Designing a minibinder against ribosomal protein uL23

The target is large ribosomal subunit protein uL23 from Neisseria meningitidis serogroup A.

Target sequence: MGMNQQRLTQVILAPIVSEKSNVLAEKRNQMTFKVLANATKPEIKAAVELLFGVQVASVTTVTTKGKTKRFGRTLGRRSDVKKAYVSLAAGQELDLEAAAAAADKE

Starting binder sequence: PPSLDVVNESFLRQFFRVVRDYLEKSDELTIDEIVAPVEEEDQREIARAVLEFLRRDREYALFWIVMIRRLMKKGLHDLATEEFRRFYRAVLQ

Folding the sequences together gives this model.
Amino acid sequence: MGMNQQRLTQVILAPIVSEKSNVLAEKRNQMTFKVLANATKPEIKAAVELLFGVQVASVTTVTTKGKTKRFGRTLGRRSDVKKAYVSLAAGQELDLEAAAAAADKE
Amino acid sequence: PPSLDVVNESFLRQFFRVVRDYLEKSDELTIDEIVAPVEEEDQREIARAVLEFLRRDREYALFWIVMIRRLMKKGLHDLATEEFRRFYRAVLQ
């Protein structure tokens, strides 16, 4: 639990927003993120809890191997992509619009 | 391009107000009108670019904005400005 807060902000690379990920968010209270290839499930859990103030019930990760791509006439391989499926604890909810619009005290 | 040196704690507090105004008033005001109260030119250009991006890719932009705001609420101001700069570099892509 003594994880570096700077590391934790770097673990989450980007949200994954698609029709499938939006359905999972609404039906299963689950968020989907692109994460560092070397990110661990405990790091991802801590990062989401820090960044969004929610309790995380579980983290599932999937690494997609990099696709072969052309370098002229030579085949090469892109970096692997790691995705995290983050389930929020029961009773947890994240409304990005409401959170962004909320007035601060003062 | 505007200098990212102007991204500081004071700017972020201004920026969150600009975002709230956009979410509440975009039916009534243009982005240029919403950012006009930001007096510093580089800060205004940054805010404008982010609002243009928020208009195009709402959920992705809100994810970053909420994260940065939460870091500010926790008193992690250096991390918040760092994350804003990373976000803004992505906005320019």

All structures and binding effects described here are predicted by computation, and none has been measured.

The first variant changes E to A at position 82, a binder residue in helix 5 with no lasting target contact. The substitution is computed to be neutral, so the starting design remains the current lead. Alanine makes no steady contact either.

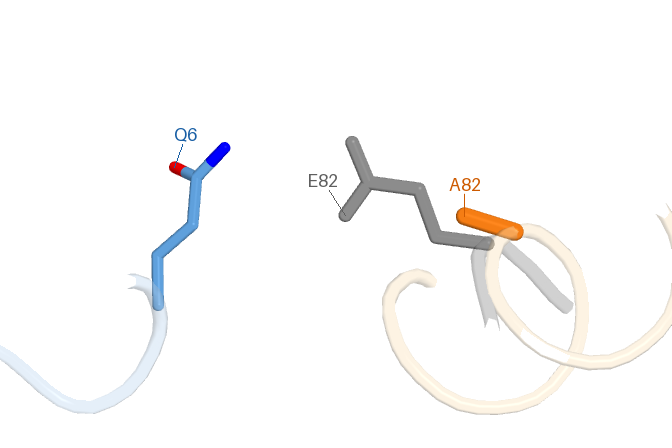
E to A at position 82 near target Q6, with the old side chain gray, the new one orange and the target blue. Throughout, dashed lines are the polar contacts of just the one model drawn; only those that persist from model to model count as bonds in the text.

Next come R to P at position 20, which rests on target A101 and A103 from helix 1, and R to E at position 58, which forms a salt bridge from helix 4 to target E97. Predicted binding is essentially unchanged, and neither is kept. Proline still meets target A101, while glutamate puts a like charge beside target E97, suggesting that the bridge is dispensable.

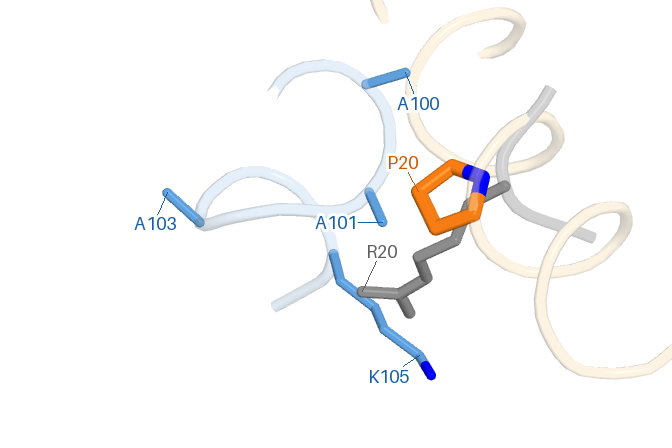
R to P at position 20, with target A100, A101, A103 and K105.

F to D at position 63 replaces a helix 4 ring lying against target P15, F33 and F52. It comes with L to F at positions 76 and 79, which both touch target Q5, the latter also Q6 and T9. This is a far poorer predicted binder, with no reliable placement on the target. Burying a charge in a nonpolar patch is a plausible cause, though the larger rings may contribute.

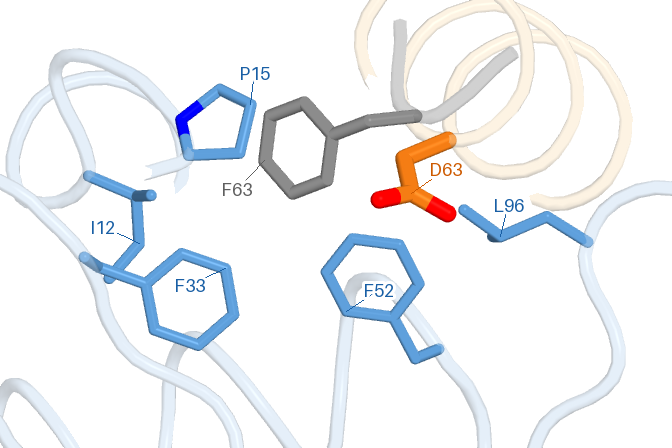
F to D at position 63, with target I12, P15, F33, F52 and L96.

Another variant combines R to V at position 20, beside target A101 and A103; L to H at position 62, against target L96 and E97; and L to A at position 76, a loop residue on target Q5. The set is computed to be strongly unfavorable, leaving the binding mode uncertain. Polar histidine may be a poor partner for target L96.

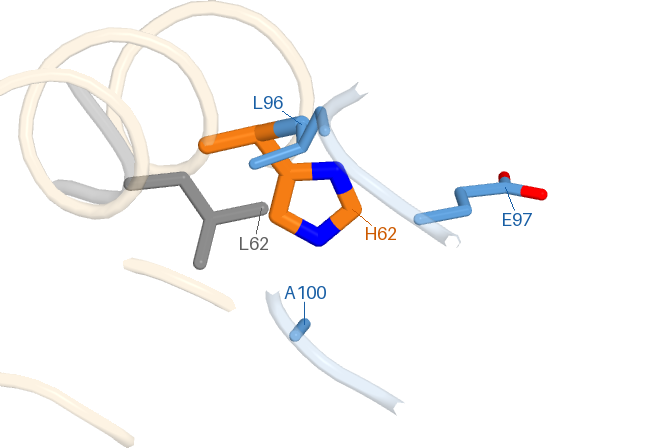
L to H at position 62, with target L96, E97 and A100.

Within helix 4, E to K at position 59, L to F at position 62 and F to L at position 63 alter the residues covering target V17, L96 and E97, and the patch around F52, respectively. The result is a much poorer predicted binder. Without a dependable complex, the charge reversal cannot be separated from the changes in size.

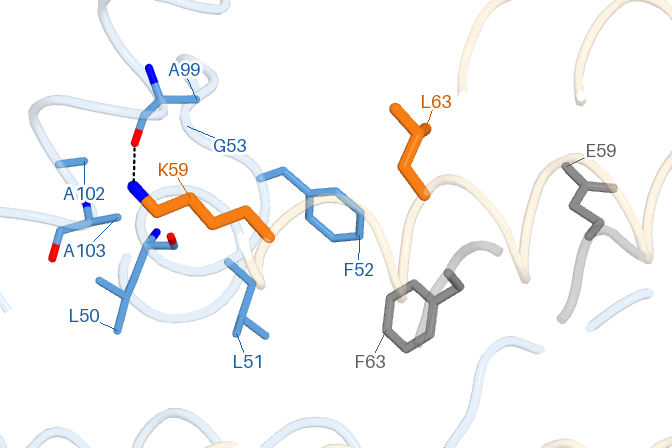
F to L at position 63 and E to K at position 59, with target L50, L51, F52 and A99.

R to K at position 69 is paired with R to Q at position 70. The first arginine hydrogen-bonds to the backbone of target A99 and A102 and pairs with D104; the second bonds to the target L50 backbone and lies across L51, F52 and G53. The pair is computed to be favorable and becomes the current lead. Lysine keeps those polar links and adds the target A100 backbone, while glutamine retains only target L51 and F52. Lysine's compact charged tip may suit the carbonyls at this target helix's end.

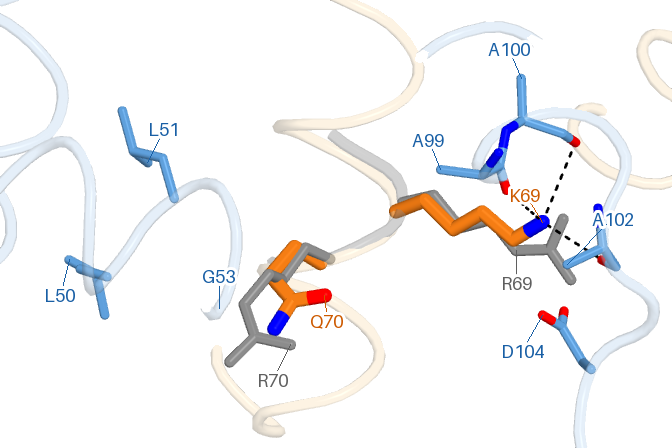
R to K at position 69 and R to Q at position 70, with target L50, L51, A99, A100, A102 and D104.

F to L at position 63, where the ring now touches target I12, A14, P15, F33 and F52, returns with T to S at position 30 and A to H at position 90, both without steady contacts. This better predicted binder takes over as the current lead. Leucine meets target P15, F52 and L96, histidine grazes target L13 and A14, and binder W64 settles onto target A14 and P15. The smaller leucine may let its neighbor approach, although credit belongs to the group.

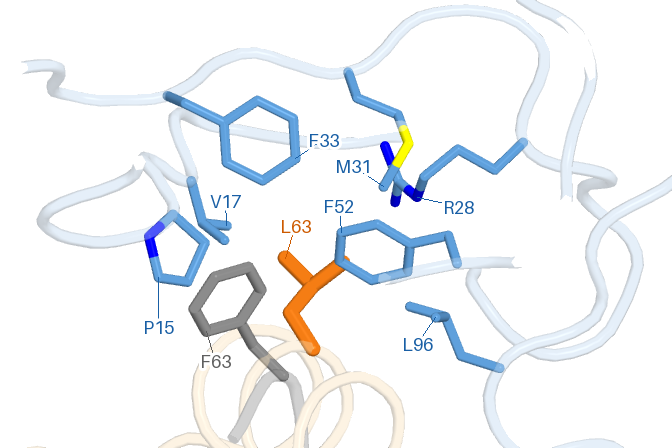
F to L at position 63, with target P15, F33, F52 and L96.

K to W at position 69 replaces the lysine bonded to the target backbone. Alongside it are R to H at position 20, on target A101, and E to Y at position 82, which has no partner. Together they are computed to be unfavorable. Histidine shifts to target D104, and tryptophan leans on target A103 and E106 without the backbone hydrogen bonds, whose loss probably matters.

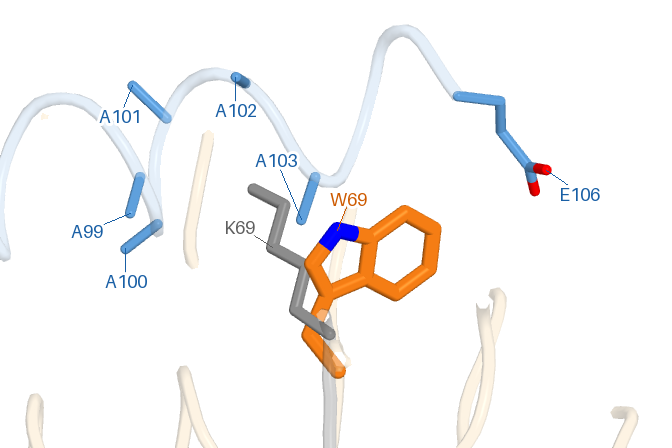
K to W at position 69, with target A99, A100, A102, A103 and E106.

A lone substitution, K to M at position 74, alters a helix 4 residue touching target L50. It is computed to be favorable and joins the current lead. Methionine reaches target Q5 as well as L50, and binder Q70 gains a hydrogen bond to the target L50 backbone. An uncharged, flexible chain may fit this spot more snugly.

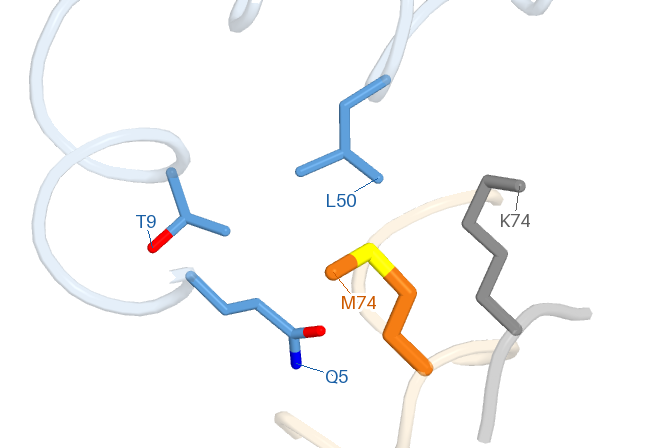
K to M at position 74, with target Q5, T9 and L50.

The reverse, M to K at position 74, is tried with D to L at position 21 and E to Q at position 83, neither presently in steady contact. The variant is a poorer predicted binder. The contact with target Q5 and the hydrogen bond from binder Q70 disappear, but either companion substitution could also be responsible.

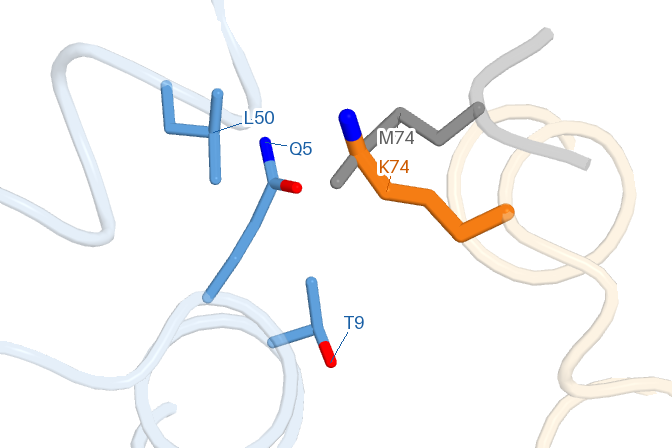
M to K at position 74, with target Q5, T9 and L50.

V to I at position 66 enlarges a residue nestled among target F52, L96, A99 and A100. With it come I to V at position 65, which brushes target A100, and R to L at position 86, which hydrogen-bonds to the target L13 backbone. The combination is computed to be highly unfavorable, and no convincing complex emerges. Crowding at position 66 and leucine's inability to replace the arginine's bond are both possible reasons.

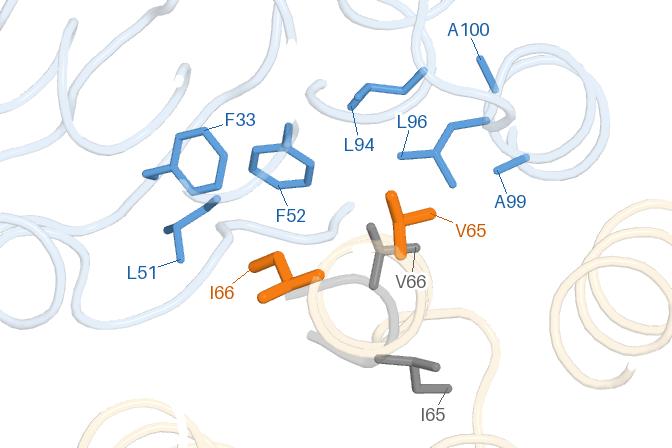
V to I at position 66 and I to V at position 65, with target F52, L96, A99 and A100.

I to V at position 65 appears again, now with R to M at position 20, on target A101, and E to L at position 59, on target V17. This is a far poorer predicted binder that cannot be placed reliably. Both variants replacing binder E59 fare badly, hinting that its acidic group matters.

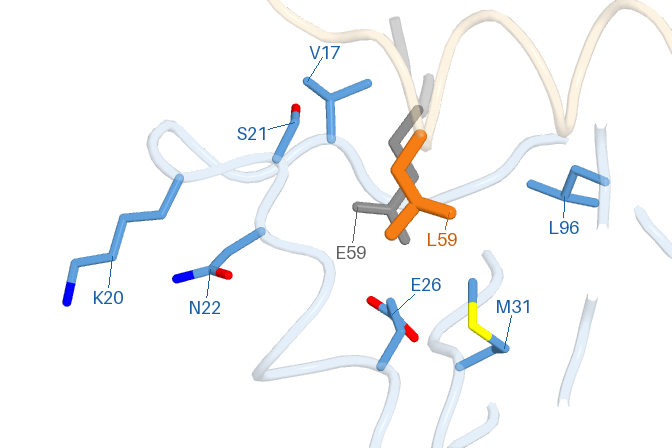
E to L at position 59, with target V17, K20, N22 and M31.

M to K at position 74, where methionine touches target Q5 and L50, now accompanies E to R at position 28 in a loop and I to L at position 46 in helix 3, both lacking steady contacts. The trio is computed to be favorable and becomes the current lead. Lysine touches only target L50, while binder L23, L76 and L79 pick up target A101, Q5 and Q6, respectively. Binder R28 and L46 find no partners, so any benefit from them is presumably indirect.

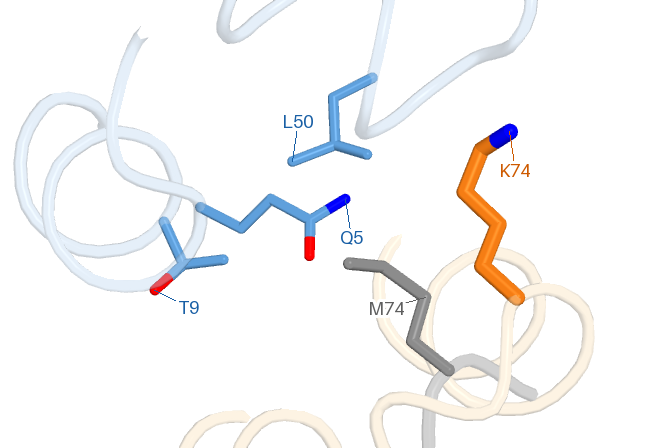
M to K at position 74, beside target Q5, T9 and L50.

In helix 5, E to Q at position 83, which skims target T9 and I12, is combined with L to Q at position 92, which has no regular contact. A much poorer predicted binder results. Binder Q83 lightly touches target T9 and L51, a shift too small to explain the loss.

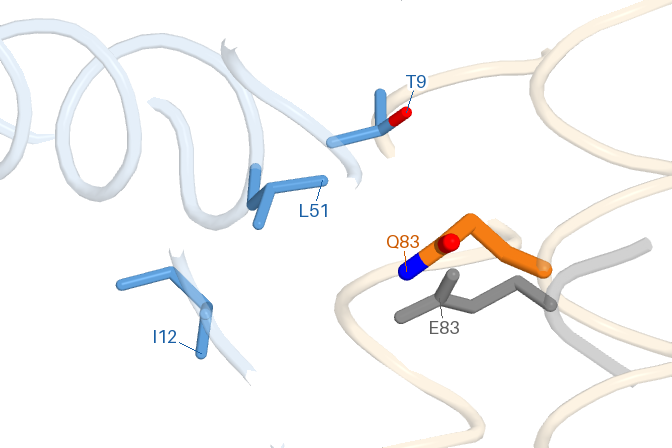
E to Q at position 83, with target T9, I12 and L51.

The next variant carries F to Y at position 16, without a target partner; L to Y at position 76, on target Q5; and R to L at position 86, now bonded to the backbone of target I12 and L13. It is computed to be strongly unfavorable, with no trustworthy bound arrangement. Removing the arginine's hydrogen bonds is again a suspect.

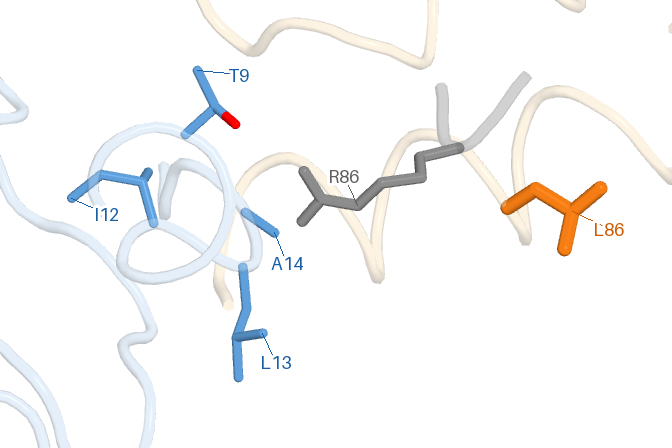
R to L at position 86, with target T9, I12, L13 and A14.

E to Q at position 83, beside target T9 and I12, is then tested alone. This too is a far poorer predicted binder. Glutamine still grazes target T9, so the contacts offer little explanation, but the negative charge may matter. This substitution could account for the earlier losses in variants containing it.

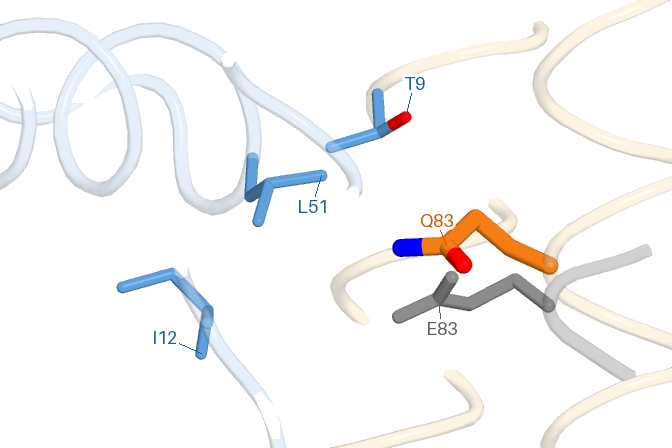
E to Q at position 83, beside target T9, I12 and L51.

R to S at position 58, Q to V at position 70 and L to M at position 79 replace the partners of target E97, of L51, and of Q5, Q6 and T9, respectively. They are computed to be very unfavorable, and the complex is too uncertain to show why. Valine's weak preference for helices might contribute.

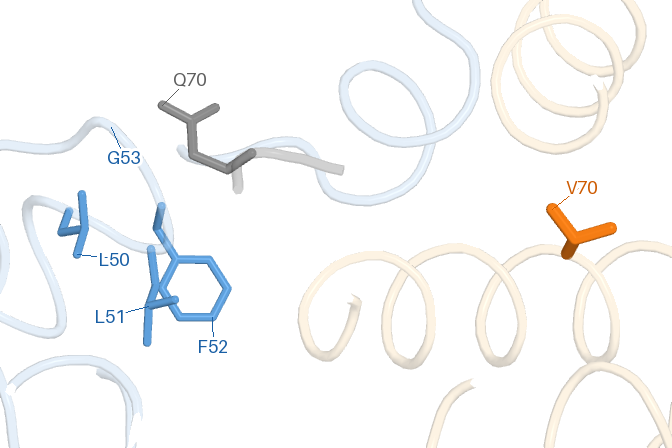
Q to V at position 70, with target L50, L51, F52 and G53.

The current lead, carrying R28, S30, L46, L63, K69, Q70 and H90, with its original K74 restored, is the best design overall and a far better predicted binder than the start.

Final binder sequence: PPSLDVVNESFLRQFFRVVRDYLEKSDRLSIDEIVAPVEEEDQRELARAVLEFLRRDREYALLWIVMIKQLMKKGLHDLATEEFRRFYRHVLQ

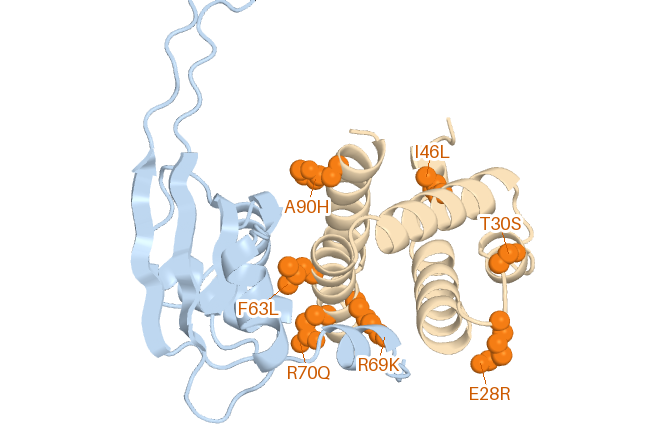
The final complex, with the target pale blue, the binder pale orange and side chains that differ from the start as orange spheres.

The predictions favor a nonpolar face on helix 4, where binder L62, L63, W64, V66, M67 and L71 cover target A14, P15, L51, F52 and L96. Binder L23, L76 and L79 extend that packing at the edges. Around it, they favor hydrogen-bond donors facing the target backbone, lysine at position 69 and arginine at 86, along with glutamine at 70 and glutamates at 83 and 59, the latter pairing with target R28. Position 74 accepts lysine or methionine.

The clearest thing to avoid is glutamine at binder position 83. On the weaker evidence of combined substitutions, the predictions also disfavor aspartate at 63, rings at 62, 69 or 76, extra bulk at 66, and the loss of binder E59 or R86.